An arginine at the very end of the target's chain marked one edge of the binding site, a surface of strands and loops rich in charged side chains. The target was a bacterial DUF4412 domain-containing protein, and the starting binder was a helical miniprotein of 66 residues. All structures and binding outcomes were computed, and none was measured in an experiment.

Target sequence: MKNALTLAALAATLAFGILAHGAEPKVRVLPSAEDATKKPVLVGRNITGNMIVIFELEPAKGMWMQMGSPPRWVEHPIGKGEVFHVDVRPVDPESNTRISYAEVKFSAVNRNNKKKLSGTLHPMWGRGGLHYCMNSPLAGDGTYEATITVGVPAFARASQDKDLWTKPVTTKFHFKLAGGKLTEVTEPQR

Starting binder sequence: MDEEALKEIQYELEKIISRVELRSIEDGRQLNKMTKILYKINDPKEQKAFLDEIKAFLRSKGVKVD

Computed backbone of the complex, before any changes:
């Protein structure tokens, strides 16, 4: 009696949890660790909802930002402990062009220590062009599951393209961090 | 085996193109066409040679590739 009810509740919880988190990423074990404190490292390239979502980790960056009232351009320095730059690029699969005018959110959990982090990624122009980003310390060494959500872009579309990007996109990435280096990433999709 | 060699060439491509934004929609479509061709090549020596052609295309468009 007690065990049957417990099993039913657990099964329902697990099924709901899996559906809520989307598809599990395919792990790629890197033949050599890649140091995200020194250069950009590809975490993954996922395809969903007629959108490519590219996720990279790279060294944290100072940012030239408008701040204040009245707004002025100022250097926004790297924050204390912010070792990494989370870099997300939504891309049109047909033309390989960047998708702008969207709200992009990042969250991650370190499965080894259960610590979580999240943030709204802000548009930035860098040497690789327009991307969405934040600086972050992350949550220590461990195996991460990251979730990226791209909201419906607010730009107008030609009438023939009215069905593009009509719903938010959610997609998941795997990576393993050790001493600033990635040893596992997400297998790029095509 | 050939399958593992092909996967490593394809991964090199993915690292290169993940940071590229071409300034023309037509060039972006051309890159996508070349990428599709690369994935259809079953011989690693030929696939690597075609990766070099993709790199040359990118350089011709002002993109720095190593």
């Amino acid at each position: 009696m007690k065990n049957a009810l417990t099993l039913a509740a657990l099964a329902a919880t697990l099924a709901f949890g899996i559906l809520a988190h989307g598809a599990e990423p395919k792990v790629r074990v890197l033949p050599s660790a890649e140091d995200a404190t020194k250069k950009p490292v590809l975490v993954g390239r996922n395809i969903t909802g007629n959108m490519i979502v590219i996720f990279e980790l790279e060294p944290a960056k100072g940012m030239w930002m408008q701040m204040g009232s009245p707004p002025r351009w100022v250097e926004h320095p790297i924050g204390k402990g912010e070792v990494f730059h989370v870099d997300v690029r939504p891309v049109d699969p047909e033309s390989n062009t960047r998708i702008s005018y969207a709200e992009v959110k990042f969250s991650a959990v370190n499965r080894n220590n259960k610590k979580k982090l999240s943030g709204t990624l802000h548009p930035m122009w860098g040497r690789g062009g327009l991307h969405y980003c934040m600086n972050s310390p992350l949550a220590g060494d461990g195996t991460y599951e990251a979730t990226i959500t791209v909201g419906v872009p607010a730009f107008a579309r030609a009438s023939q393209d009215k069905d593009l990007w009509t719903k938010p996109v959610t997609t998941k990435f795997h990576f393993k961090l050790a001493g600033g280096k990635l040893t596992e990433v997400t297998e790029p999709q095509r | 085996m050939d399958e593992e060699a092909l996967k490593e060439i394809q991964y090199e491509l993915e690292k290169i193109i993940s940071r590229v934004e071409l300034r023309s929609i037509e060039d972006g479509r051309q890159l996508n066409k070349m990428t599709k061709i690369l994935y259809k090549i079953n011989d690693p020596k030929e696939q690597k040679a075609f990766l070099d052609e993709i790199k040359a295309f990118l350089r011709s468009k002002g993109v720095k590739v190593d």

The binder's first helix lay across the target's strands, with Tyr11 against the target's Arg28 and Pro188, Ser18 against its Ile54, and Arg19 paired with its Glu56. The second helix reached the target's Pro93 to Ser95 loop and its terminal Arg190. Each mutant was built on, and compared with, the best design so far, called the baseline.

The Glu14Trp/Lys15His mutant showed reduced predicted binding to the target. In the first helix, Glu14 had formed salt bridges with the target's Arg45 and Arg190, and Lys15 another with its Glu34. Tryptophan only packed against the target's Arg45 and Pro188, and histidine made little contact. Losing three charge pairs probably outweighed the aromatic packing.

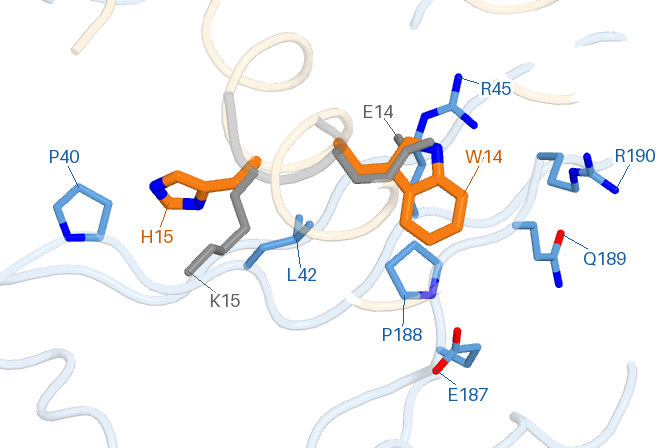
Glu14Trp/Lys15His near the target's Leu42, Arg45 and Pro188, with old side chains gray, new ones orange and target residues blue. These views use one predicted model apiece and draw its polar contacts as dashes; only those that persist from model to model count as bonds in the text.

Predicted binding by Ser18Val/Glu21Tyr fell far behind that of the baseline. Ser18 had hydrogen-bonded to the target's Glu56, and Glu21, in the following loop, had paired with its Arg98. Valine lacks the hydroxyl and tyrosine the charge, but the mutant had no reliable placement on the target, so its contacts could not be read.

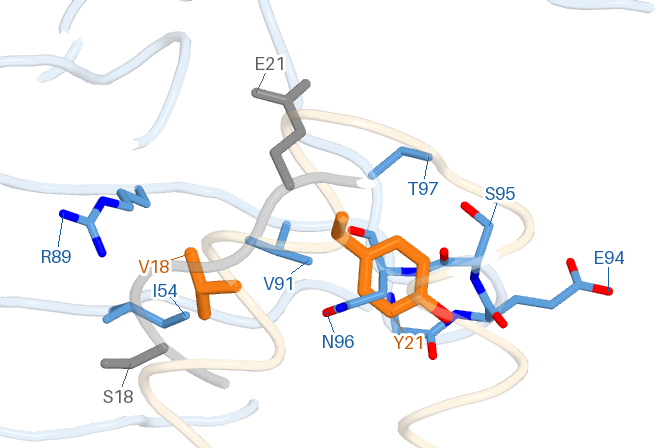
Ser18Val/Glu21Tyr laid onto the baseline's pose, near the target's Ile54 and Arg89.

The binder bearing Glu8Ile/Lys15Tyr/Ser18Tyr was predicted to stick much less well than the baseline. No dependable complex emerged. These first-helix replacements removed the charges that had paired with the target's Arg28 and Glu34, and put a large ring where serine had fitted against its Ile54, possibly crowding the interface.

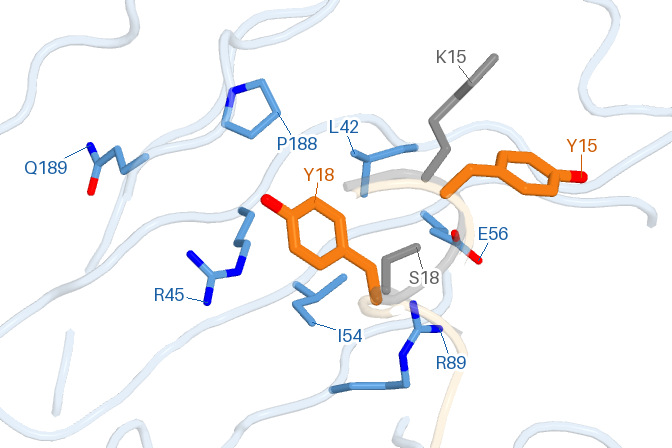
Ser18Tyr and Lys15Tyr with the target's Leu42, Ile54, Glu56 and Arg89.

With Glu14Lys/Glu21Asn/Ile25Pro, binding was expected to increase, and this mutant became the baseline. Lys14 gave up glutamate's salt bridges but hydrogen-bonded to the backbone of the target's Pro188 and packed against its Gln189. Asn21 still lay against the target's Arg98, without the charge pair, while Pro25 in the second helix met its Thr97 instead of Ser95. The binder's Ile17 and Ser18 both picked up the target's Arg45, although Ser18 lost its bond to Glu56. The gain could not be assigned to any one replacement.

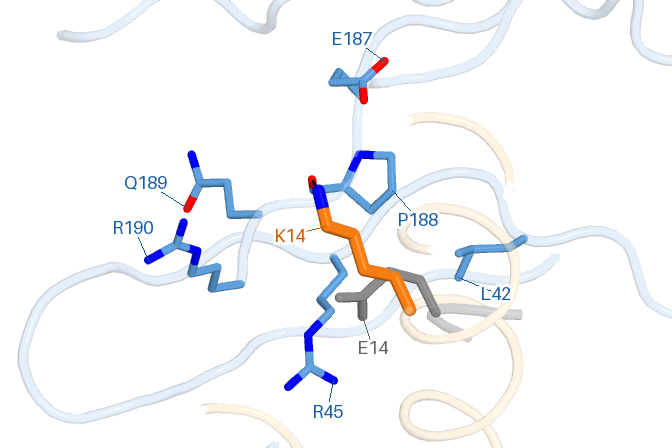
Glu14Lys beside the target's Arg45 and its Glu187 to Arg190 stretch.

The Ser18Asp/Arg29Glu/Phe57Tyr mutant showed sharply reduced binding in the prediction, and its position on the target was uncertain. Aspartate put a charge where Ser18 had packed against the target's hydrophobic Leu42 and Ile54, and Glu29 risked repulsion from its Glu94. Phe57, in the third helix, had made no lasting contact.

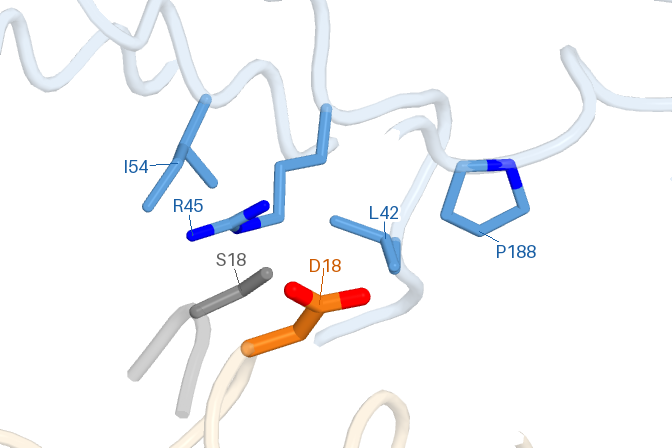
Ser18Asp with the target's Leu42, Arg45 and Ile54.

Modeled binding by Ile17Tyr/Ser18Ile/Asn32Leu trailed the baseline by a wide margin, with no trustworthy pose. The first two replacements added bulk near the target's Arg45 and Ile54. The third removed the second-helix amide that had hydrogen-bonded to the backbone of the target's Pro93 and Glu94, something leucine's side chain cannot do.

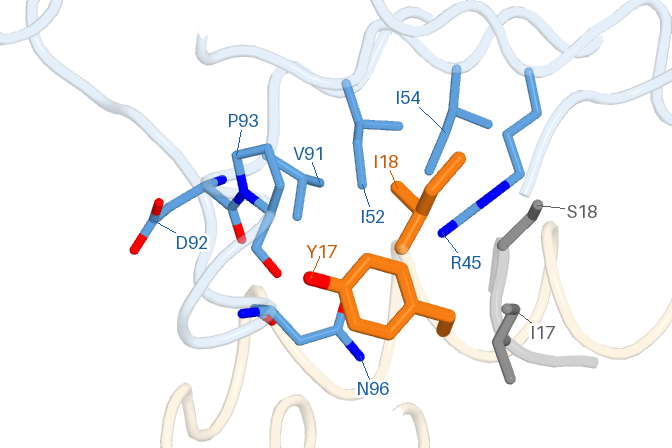
Ser18Ile and Ile17Tyr laid onto the baseline's pose, near the target's Arg45 and Ile54.

The binder carrying Lys14Asn/Arg19Gln/Leu22Gln was predicted to hold the target far more weakly. Its docking was unresolved. Asparagine has less reach than the lysine that had met the target's Pro188, and neutral glutamine could not reproduce Arg19's salt bridge to the target's Glu56. Leu22, in the loop, had had no regular partner.

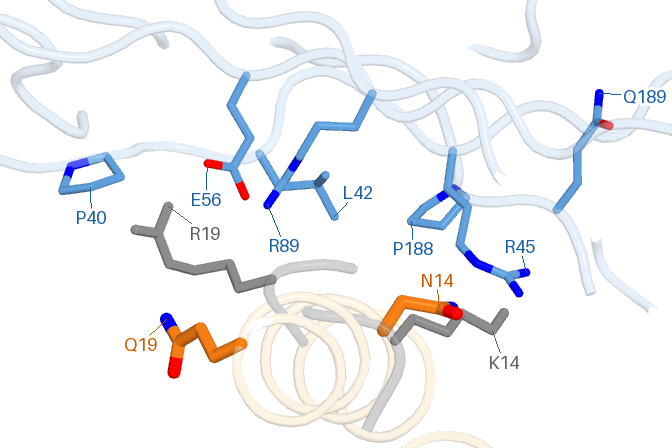
Lys14Asn and Arg19Gln with the target's Glu56, Arg89 and Pro188.

With Tyr11His/Pro25Arg, binding was expected to drop steeply, and no convincing complex formed. Histidine offered a smaller, more polar ring where Tyr11 had packed against the target's Arg28 and Pro188. Arginine put a long, flexible chain in place of the compact proline on the target's Thr97. Either could have disturbed the fit.

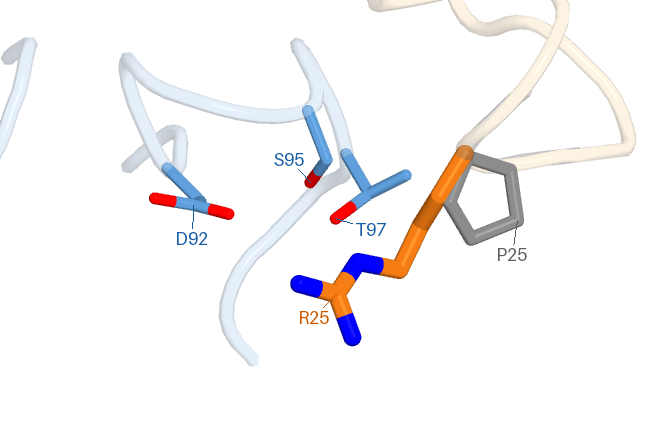
Pro25Arg laid onto the baseline's pose, near the target's Asp92, Ser95 and Thr97.

The Gln10Gly/Tyr39Trp/Phe50Lys mutant showed improved predicted binding and was adopted as the baseline. Trp39, in the second helix, packed against the target's Arg190 as tyrosine had, and its broader ring may have suited the arginine's flat, charged end. Positions 10 and 50 made no steady contact before or after. Elsewhere, Lys14 gained a salt bridge to the target's Glu187, while Ser18 lost its bond to the target's Arg45. The contribution of each replacement remained unknown.

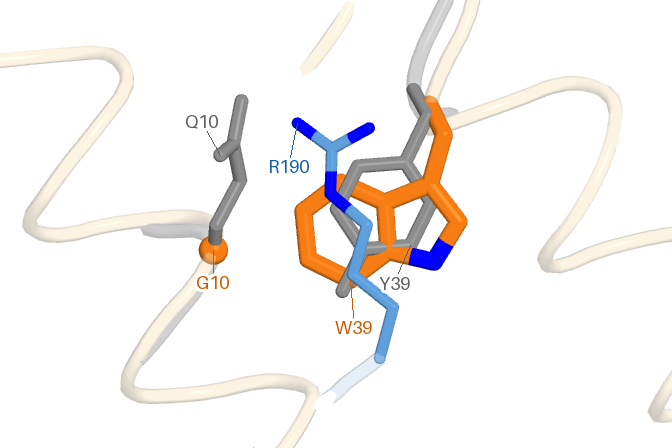
Tyr39Trp and Gln10Gly, with the target's Arg190.

Computed binding by Tyr11Asn/Ser18Lys/Asn32Leu lagged far behind the baseline, and the mutant could not be placed with confidence. It had lost the ring against the target's Pro188, the small residue against its Leu42 and Ile54, and the amide bonded to its Pro93 and Glu94 backbone.

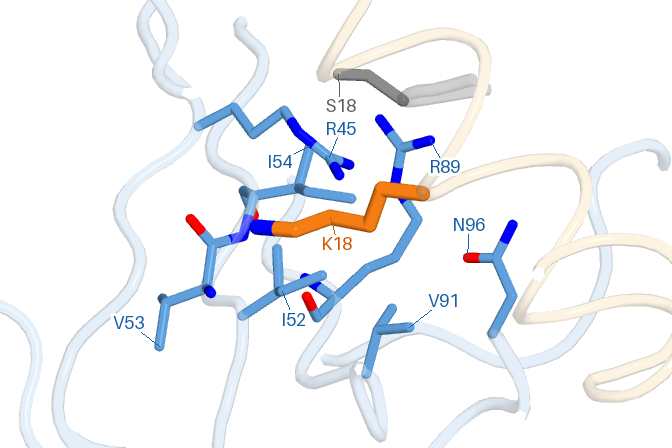
Ser18Lys laid onto the baseline's pose, near the target's Arg45, Ile54 and Arg89.

The binder bearing Glu8Val/Arg23Tyr/Pro25Gly was predicted to stick much more poorly. Tyr23, in the loop, packed against the target's Trp125, which arginine had only grazed. However, Val8 lost the salt bridge to the target's Arg28, and Gly25 scarcely reached its Thr97. Glycine may also have loosened the second helix, and the new aromatic contact did not compensate.

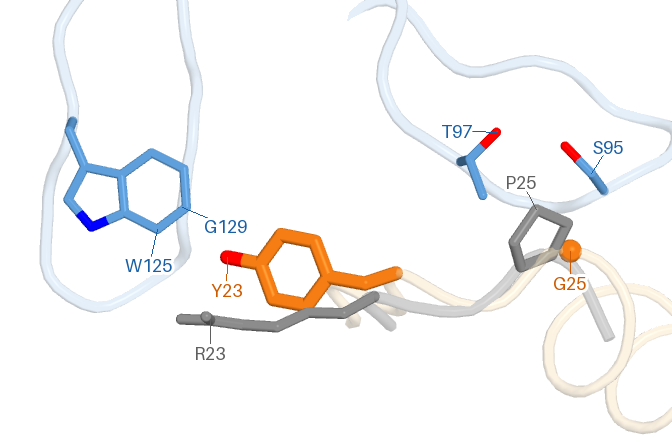
Arg23Tyr and Pro25Gly with the target's Ser95, Thr97 and Trp125.

With Tyr11Met/Pro25Leu, binding was expected to decrease. Both new side chains kept the old partners, the target's Arg28 and Pro188 for Met11 and its Thr97 for Leu25. Yet the binder's Asn32 lost its bond to the target's Pro93, and Lys15 came near the like-charged Arg28 of the target. Despite a new backbone bond from Gly28 to the target's Asn96, flexible chains may have seated the binder less well than the two rings had.

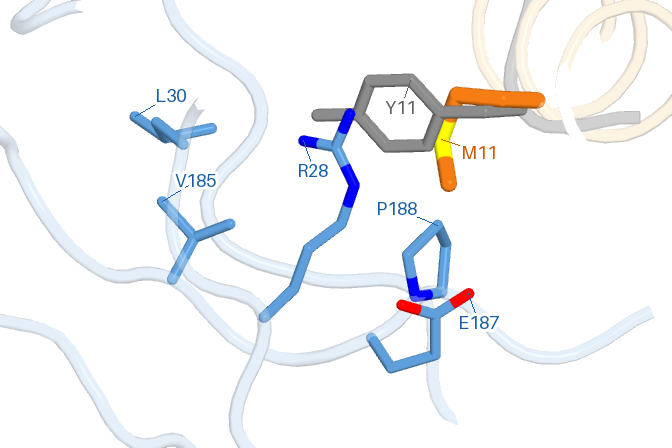
Tyr11Met with the target's Arg28, Leu30 and Pro188.

The Leu38Phe/Val63Ala mutant showed better predicted binding and became the baseline. Neither position, one in the second helix and one in the final loop, touched the target consistently before or after. Asn32 gained a hydrogen bond to the target's Asn96, perhaps through a shift in the binder's own packing, but direct contacts did not explain the result.

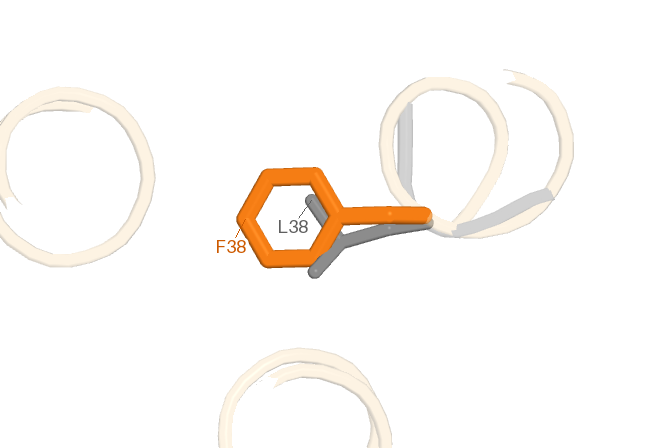
Leu38Phe, with no target residue close enough to be drawn.

Predicted binding by Glu8Asp/Arg19Met/Asn32Gln fell well short of the baseline. Met19 packed against the target's Pro40 and Glu56 but lost arginine's hydrogen bond to the former and salt bridge to the latter. The longer Gln32 kept only the bond to the target's Pro93, losing those to Glu94 and Asn96. Position 8 had no steady contact in either design, so the polar losses at 19 and 32 were the likelier cause.

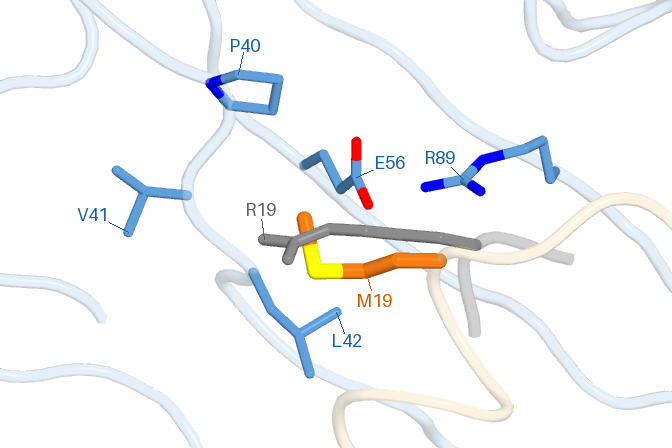
Arg19Met with the target's Pro40, Glu56 and Arg89.

The binder carrying Arg19Lys/Arg29Glu was predicted to grip the target far less well. Lys19 kept the positive charge yet only brushed the target's Glu56, suggesting that arginine's reach and multiple hydrogen-bond donors mattered. Glu29 gave up a salt bridge to the target's Glu94 and hardly contacted it, as would be expected of two acids.

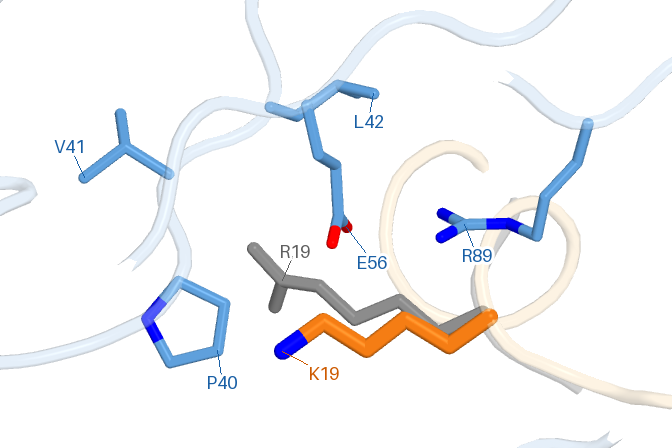
Arg19Lys with the target's Pro40, Glu56 and Arg89.

With Lys14Glu/Trp39Tyr, binding was expected to decline. Both replacements restored starting residues. Glu14 regained the salt bridge to the target's Arg45 but lost lysine's links to its Glu187 and Pro188 backbone, while Tyr39 still packed against its Arg190. Ile17 and Asn32 also lost their contacts with the target's Arg45 and Asn96, respectively. The result supported Lys14 and Trp39 as a pair without separating them.

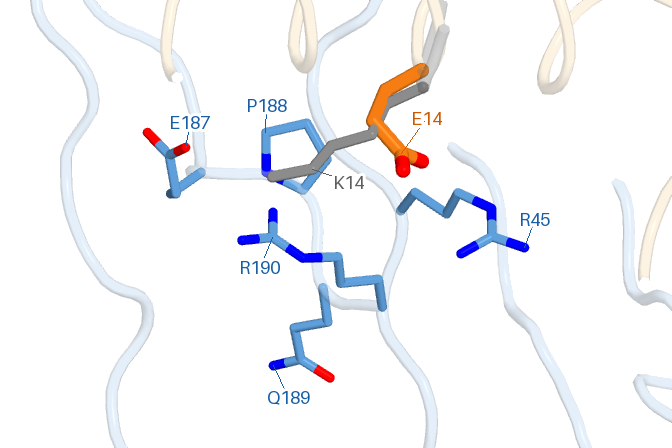
Lys14Glu beside the target's Arg45, Glu187 and Pro188.

The Arg19Gln/Arg23Glu/Arg29Glu mutant showed greatly reduced predicted binding and had no credible pose. It removed the arginines paired with the target's Glu56 and Glu94, along with a third near its Trp125. The added acids probably made the binder a poorer match for those target glutamates.

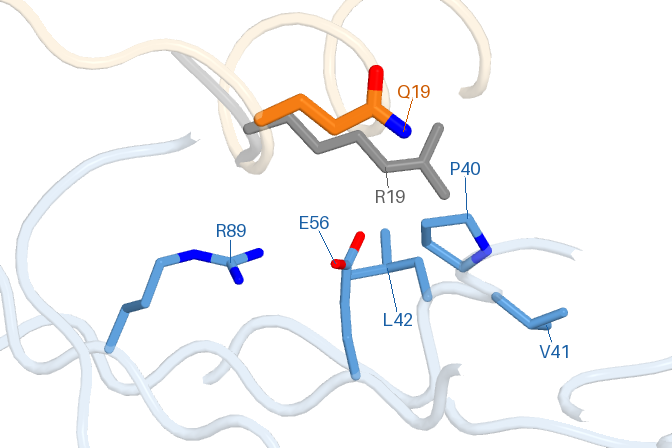
Arg19Gln laid onto the baseline's pose, near the target's Pro40, Glu56 and Arg89.

Modeled binding by Ser18Asp/Arg23Leu/Leu31Pro was far below that of the baseline, and the binder's placement was uncertain. Arg23 and Leu31 had made only glancing contact with the target's Trp125 and Asn96. Aspartate again brought charge toward the target's Leu42 and Ile54, and proline inside the second helix could have broken its backbone hydrogen bonding.

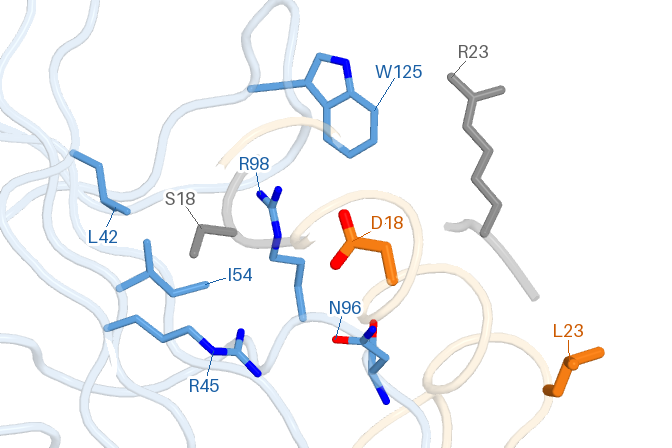
Ser18Asp and Arg23Leu laid onto the baseline's pose, near the target's Leu42, Ile54 and Trp125.

The best design overall was the Leu38Phe/Val63Ala mutant, which carried Gln10Gly/Glu14Lys/Glu21Asn/Ile25Pro/Leu38Phe/Tyr39Trp/Phe50Lys/Val63Ala relative to the start. It was predicted to bind far better than the starting binder, and its interface was modeled with confidence.

Final binder sequence: MDEEALKEIGYELKKIISRVNLRSPEDGRQLNKMTKIFWKINDPKEQKAKLDEIKAFLRSKGAKVD

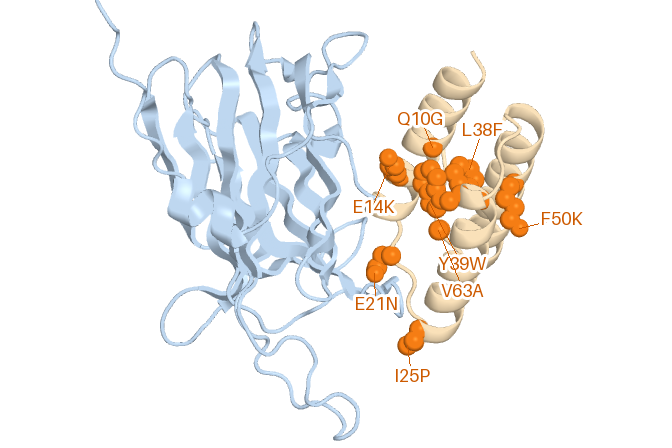
The final complex, with the target pale blue, the binder pale orange and side chains that differ from the start as orange spheres.

The predictions favored a binder that combined packing with precisely placed polar groups, although every preference was inferred from replacements made in combination. On the first helix, they favored an aromatic Tyr11 against the target's Arg28 and Pro188, a long, positive Lys14 toward its Glu187 and Pro188 backbone, a small Ser18 against its Leu42 and Ile54, and Arg19 linking its Pro40 and Glu56. In the loop, Asn21 sufficed against the target's Arg98. On the second helix, they favored Pro25, a positive Arg29 at the target's Glu94, the short amide of Asn32 at its Pro93, Glu94 and Asn96, and a broad Trp39 against its Arg190. They argued against larger or charged residues at binder position 18, any tested substitute for Arg19, even lysine, an acid at 29, and a longer or nonpolar side chain at 32.